Fitting an antibody to a Streptomyces glyoxalase-family protein

This site mixes charged and polar side chains with exposed backbone, aromatic rings and aliphatic patches. A binder has to cover nonpolar surface while compensating the polar groups for the water they lose. The target is a Streptomyces protein of the glyoxalase/bleomycin resistance protein/dioxygenase superfamily, and the binder is an antibody Fv.

Target sequence: MPGMLRIHGTRGRPGTPSRPAPPRPTPNGCGPIAAAGAPADDRFMISGAHVVLYTRDAEADRAFLKDVVGFEHVDAGGGWLIFKLPPAEIAVHPTTGEPQHEVYLMCDDLTHTLTTLEDRGAEISRAITDQGWGLLAAVRLPSGTELPLYEPRHPTAHGDSP

Starting design: VH: QVQLQQSGPRLVRPSQTLSLTCAISGDSVSSENARWSWIRQSPSRGLEWLGRTNLAFGWYNDYAVSVKSRITVNPDTSRNQFTLQLNSVTPEDTALYYCARAYSENLLSPNYFDYWGQGTLVTVSS VL: QSALTQPASVSGSPGQSITISCTGTSSDVRSFNYVSWYQQHPDKAPKVLLYEDSKRPSGVSSRFSGSKSGNTASLTISGLQAEDQADYHCSSESILPPYVFGGGTKLTVL

All structures and binding changes here come from a computer model and its rating of each variant's interface, not from measurement. Binder residues are marked HC (heavy chain) or LC (light chain), unmarked residues are the target's, and numbering is sequential along each chain. Each trial modifies the running best, initially the starting design, and is compared with it.

Trial 1 changes HC Tyr60 to Asp and HC Leu108 to Ile. The tyrosine rests on Gly132, while the leucine lies against Leu136 and Pro148 and hydrogen-bonds to Arg126 through its backbone. The pair is predicted to weaken binding and is dropped. The model cannot place this variant reliably, so contacts offer no explanation.

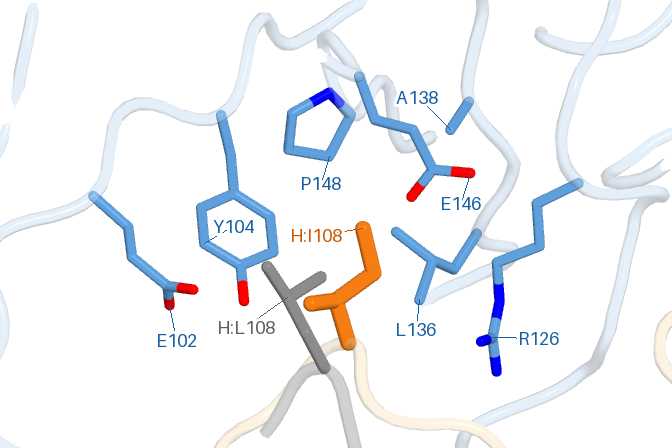
HC Leu108 to Ile near Arg126, Leu136 and Pro148, with the old side chain gray, the new one orange and target residues blue. Dashes in these pictures mark polar contacts in a single prediction; the description keeps to bonds found in a majority of the models.

Trial 2 changes HC Ala56, which touches Trp133 from CDR-H2, to Ile. The variant scores above the starting design and becomes the running best. Isoleucine meets the same tryptophan, and HC Leu107 gains contact with Tyr104. The larger hydrocarbon probably covers more of the indole ring.

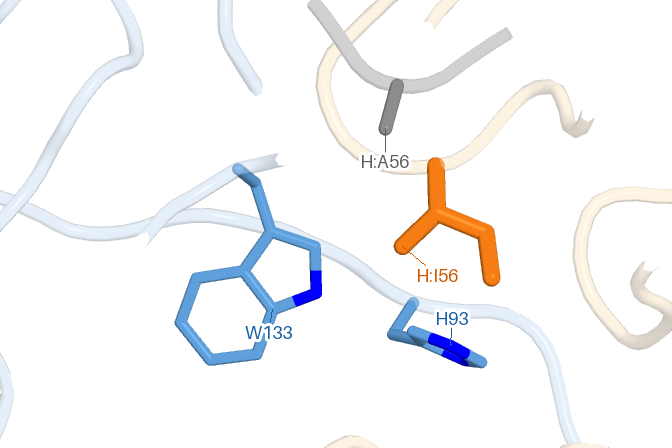
HC Ala56 to Ile beside His93 and Trp133.

Trial 3 changes HC Arg35 to Tyr in CDR-H1 and HC Asn106 to Arg in CDR-H3. The old arginine lies against Gln131 and hydrogen-bonds to it, while the asparagine only grazes His93 and Gln100. Together they are predicted to strengthen binding, and both are kept. HC Tyr35 hydrogen-bonds to Trp133 as well as Gln131, HC Arg106 forms a salt bridge with Glu102, and LC Glu93 gains polar contacts with Arg126 and Gln131. Better polar pairing is a plausible cause, but this trial cannot divide the credit.

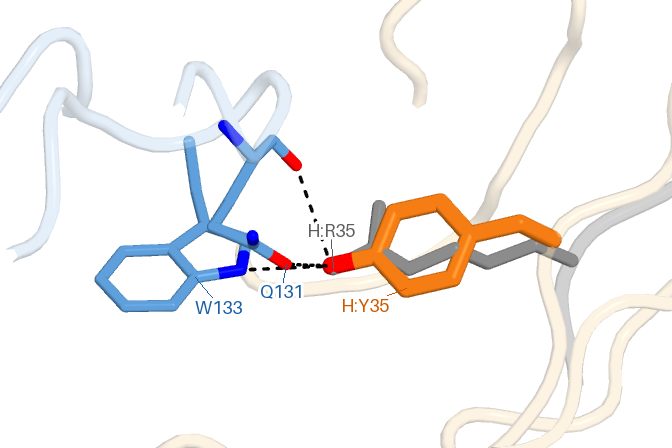
HC Arg35 to Tyr beside Gln131 and Trp133.

Trial 4 changes HC Leu55 to Tyr in CDR-H2 and LC Phe32 to Ser in CDR-L1. Neither old residue contacts the target consistently. The combination scores above the running best and is carried forward. HC Tyr55 still has no stable partner, whereas LC Ser32 settles against Ser125 and Arg126 and forms a backbone-to-backbone hydrogen bond with Ala127, which LC Asn33 releases. A smaller residue may let the loop approach this strand, though the serine is not tested alone.

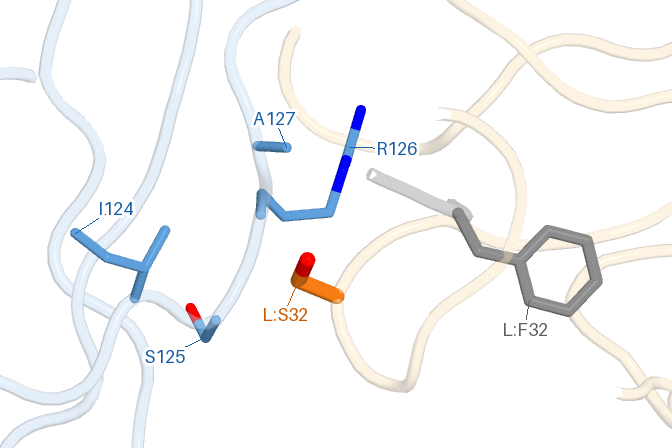
LC Phe32 to Ser near Ser125, Arg126 and Ala127, with the old binder laid onto the new pose.

Trial 5 changes HC Leu107 to Gly, removing a CDR-H3 side chain that touches His93, Tyr104 and Trp133. The substitution is predicted to be harmful, so leucine stays. Glycine makes a backbone hydrogen bond to Tyr104, but the packing disappears and HC Leu108 loses its own hold on Tyr104. New polar contacts, including a salt bridge from HC Asp62 to Arg153, apparently cannot replace that nonpolar cover.

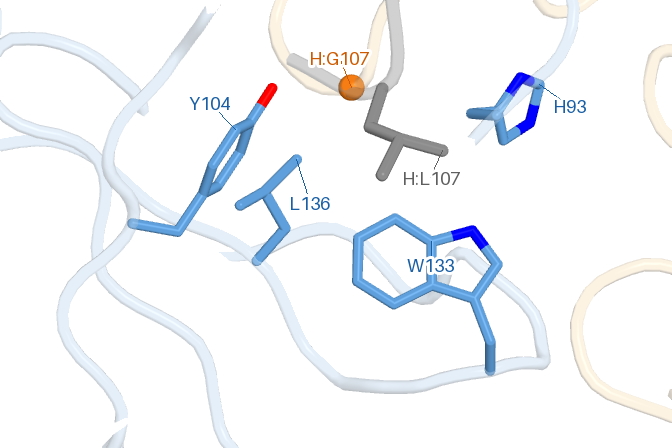
HC Leu107 to Gly among His93, Tyr104 and Trp133.

Trial 6 changes HC Asn54, a CDR-H2 residue that skims Gln131, to Leu. Predicted binding strengthens, and leucine joins the running best. It only brushes Gln131 and Trp133, while HC Tyr35 trades its bond to the Gln131 backbone for packing against that residue. A nonpolar neighbor may suit this patch, but the contacts do not clearly explain the gain.

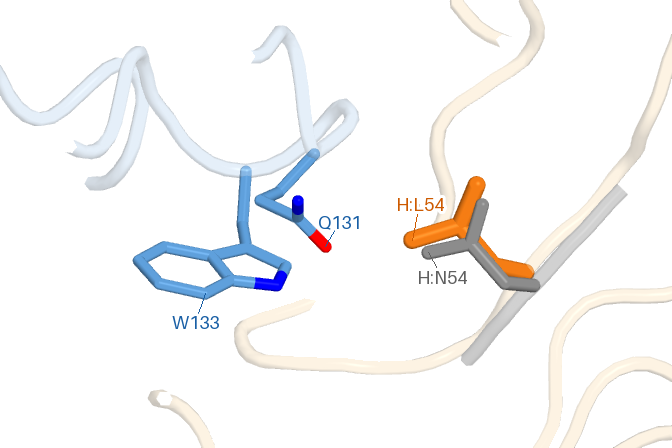
HC Asn54 to Leu near Gln131 and Trp133.

Trial 7 changes HC Tyr35 to Arg and HC Ile56 to Ala, restoring the starting residues. The tyrosine hydrogen-bonds to Gln131 and Trp133, and the isoleucine leans on Trp133. This variant scores far below the running best and is discarded. Arginine now makes only glancing contact, and alanine still touches Trp133 but offers less surface. A looser fit around the tryptophan is the likely cost.

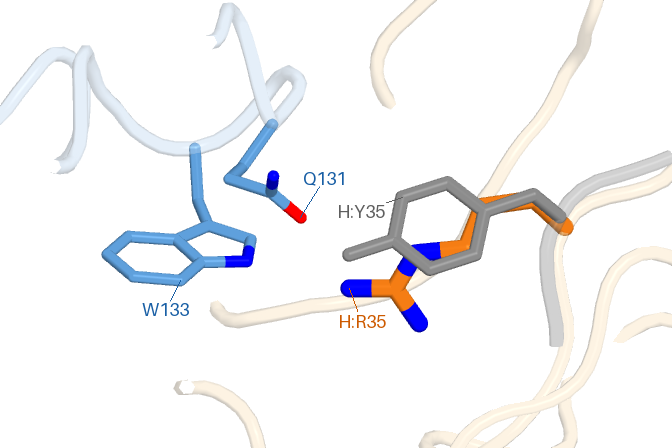
HC Tyr35 to Arg beside Gln131 and Trp133.

Trial 8 changes HC Tyr35 to Ala, altering only this partner of Gln131 and Trp133. Binding is predicted to weaken greatly, and tyrosine is retained. Alanine makes no lasting contact, and LC Ser32 loses its bond to Ala127. Considering the arginine variants too, the position seems to favor a rigid ring that holds a hydrogen-bonding group within reach of both partners.

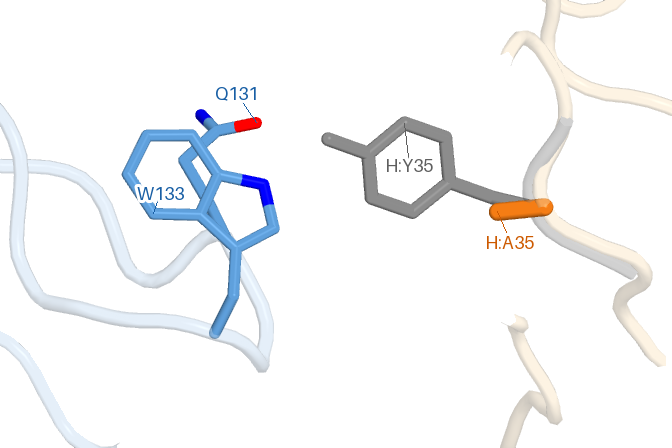
HC Tyr35 to Ala beside Gln131 and Trp133.

Trial 9 changes HC Phe57 to Ile and HC Tyr60 to Asp in CDR-H2. The phenylalanine lies against Trp133 and His154, while the tyrosine covers Gly132 and Trp133 and bonds to the His154 backbone. The pair is predicted to be very harmful and is dropped. No dependable pose emerges. Both variants containing HC Asp60 have scored lower, but neither isolates it.

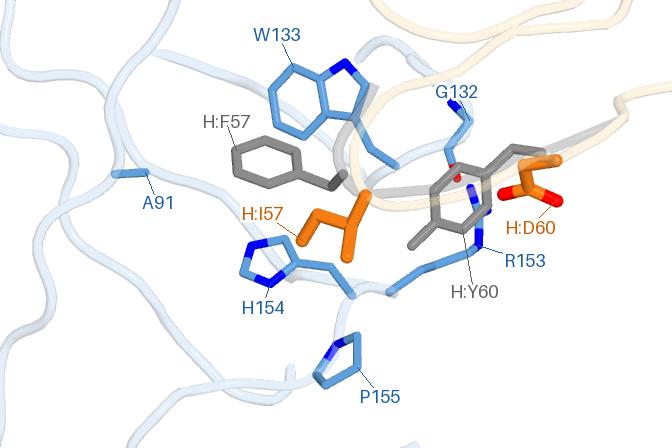
HC Phe57 to Ile and HC Tyr60 to Asp near Gly132, Trp133 and His154, with the variant laid onto the earlier design's pose.

Trial 10 changes HC Phe57 to His, exchanging the ring that meets Trp133 and His154. The result scores far below the running best, so phenylalanine stays. Histidine finds no stable contact, and hydrogen bonds to His154, Thr95 and Ala127 vanish elsewhere. Its smaller, more polar ring probably cannot supply the same hydrophobic packing.

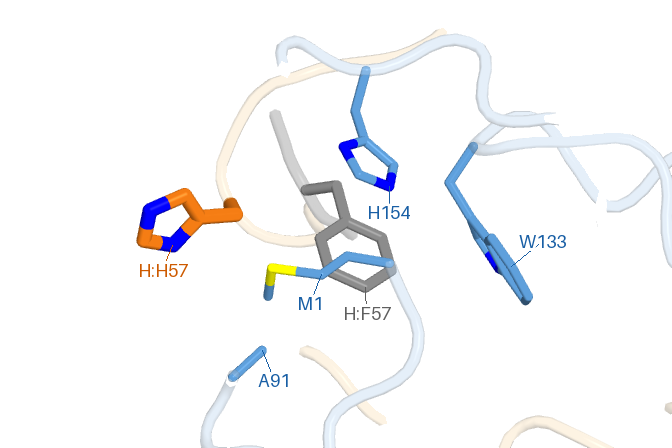
HC Phe57 to His near Ala91, Trp133 and His154.

Trial 11 changes HC Leu54 to Val and, in CDR-L3, LC Pro98 to Tyr. The leucine brushes Gln131 and Trp133, and the proline grazes Asp130. Predicted binding weakens, and neither is kept. The new tyrosine touches and hydrogen-bonds to Asp130, but LC Ser94 loses its backbone bond there, HC Tyr35 its packing on Gln131, and HC Tyr60 its bond to His154. These losses may outweigh the new contacts, and either substitution could be responsible.

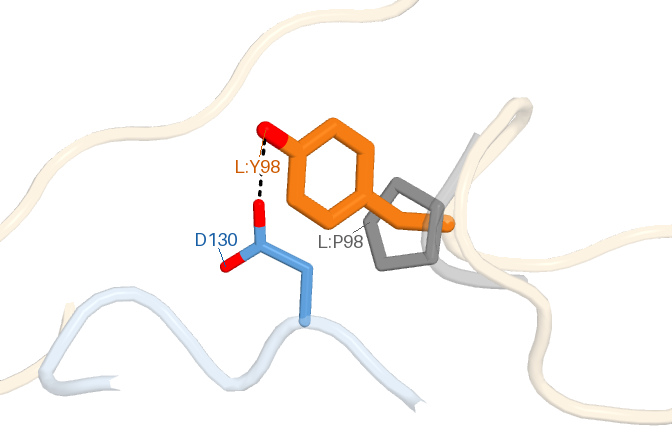
LC Pro98 to Tyr beside Asp130.

Trial 12 changes LC Glu93 to Asn in CDR-L3, where the glutamate touches Thr129 and hydrogen-bonds to Gln131. The substitution is predicted to be harmless but brings no clear gain, leaving the running best unchanged. Asparagine keeps the Thr129 contact without the hydrogen bond, suggesting that neither that bond nor the charge is essential.

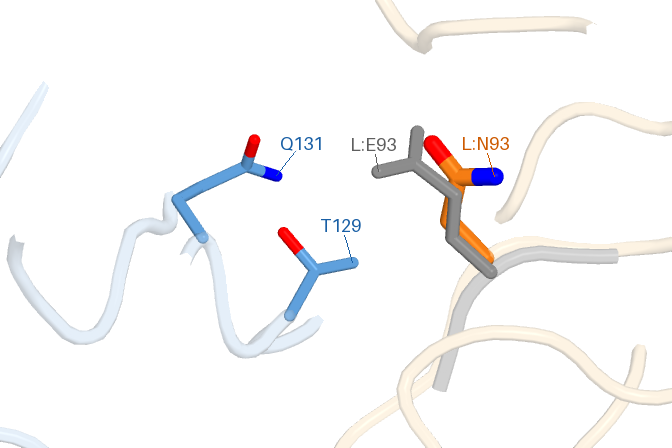
LC Glu93 to Asn beside Thr129 and Gln131.

Trial 13 changes HC Glu32 to Asp in CDR-H1 and LC Ser94 to Arg in CDR-L3. The glutamate rests on Pro94 and bonds to His93 through its backbone, while the serine pairs backbone to backbone with Asp130. The variant scores far below the running best and is set aside. Its placement is too uncertain to reveal why.

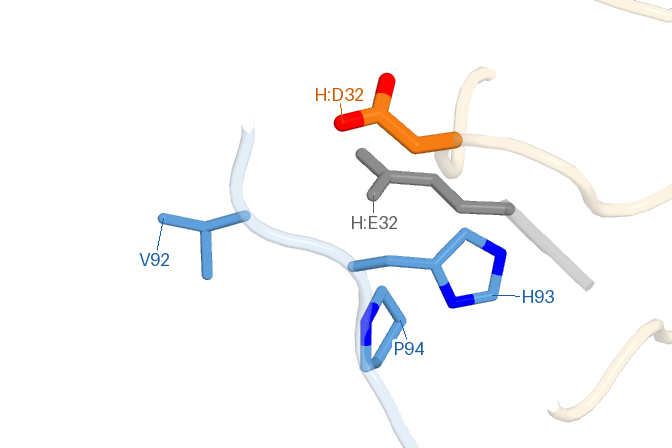
HC Glu32 to Asp near Val92, His93 and Pro94.

Trial 14 changes HC Glu32 to Thr and HC Ile56 to Gly. The glutamate contacts His93 and Pro94, and the isoleucine contacts Trp133. A large weakening of binding is predicted, and both are rejected. Threonine scarcely reaches its neighbors, and glycine loses the tryptophan. Shorter side chains probably leave both patches underpacked, though their separate costs are unknown.

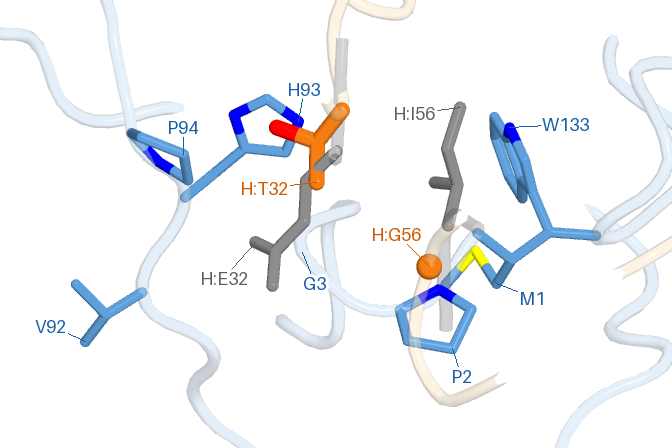
HC Glu32 to Thr and HC Ile56 to Gly near His93, Pro94 and Trp133.

Trial 15 changes HC Arg52 to His in CDR-H2 and HC Leu107 to Tyr. The arginine holds Asp130 by a salt bridge and a hydrogen bond and touches Gln131, while the leucine sits against Tyr104 and Trp133. The pair is predicted to be very harmful and is not adopted. Without a trustworthy pose, lost charge pairing and crowding by tyrosine remain guesses.

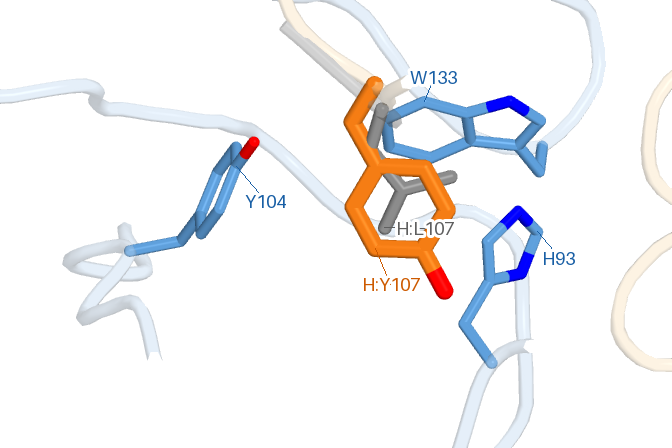
HC Leu107 to Tyr near His93, Tyr104 and Trp133, with the variant laid onto the earlier design's pose.

The overall best is the design from trial 6, which scores far above the start. It carries HC Arg35 to Tyr, HC Asn54 to Leu, HC Leu55 to Tyr, HC Ala56 to Ile, HC Asn106 to Arg and LC Phe32 to Ser.

Final design: VH: QVQLQQSGPRLVRPSQTLSLTCAISGDSVSSENAYWSWIRQSPSRGLEWLGRTLYIFGWYNDYAVSVKSRITVNPDTSRNQFTLQLNSVTPEDTALYYCARAYSERLLSPNYFDYWGQGTLVTVSS VL: QSALTQPASVSGSPGQSITISCTGTSSDVRSSNYVSWYQQHPDKAPKVLLYEDSKRPSGVSSRFSGSKSGNTASLTISGLQAEDQADYHCSSESILPPYVFGGGTKLTVL

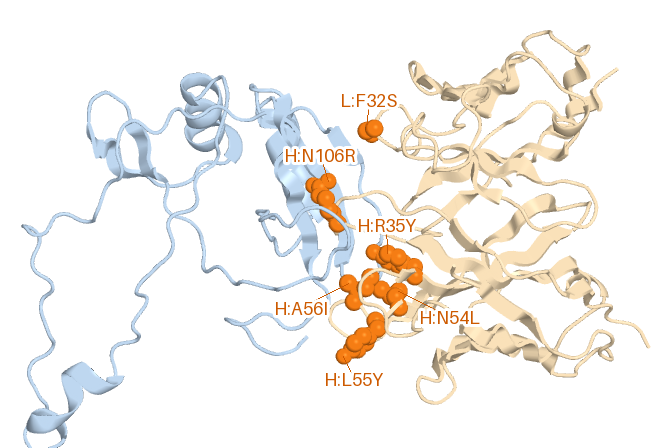
The final complex, with the target pale blue, the binder pale orange and side chains that differ from the start as orange spheres.

The predictions favor a binder that surrounds Trp133 with substantial nonpolar side chains while satisfying nearby polar groups. Single substitutions give the clearest support to hydrogen-bonding HC Tyr35, aromatic HC Phe57, and aliphatic HC Ile56, HC Leu107 and the more peripheral HC Leu54.

Other preferences rest on modelled contacts and paired substitutions. HC Arg52 and HC Arg106 supply positive charges for Asp130 and Glu102. HC Tyr60 covers Gly132 and Trp133, HC Leu108 fills the patch around Tyr104, Leu136 and Pro148, and HC Glu32 reaches Pro94. The small LC Ser32 and LC Ser94 pair with exposed target backbone, while LC Glu93 tolerates a neutral amide.

The predictions argue against shrinking the side chains around Trp133, making its hydrophobic partners more polar, or accepting a new hydrogen bond at the expense of established packing.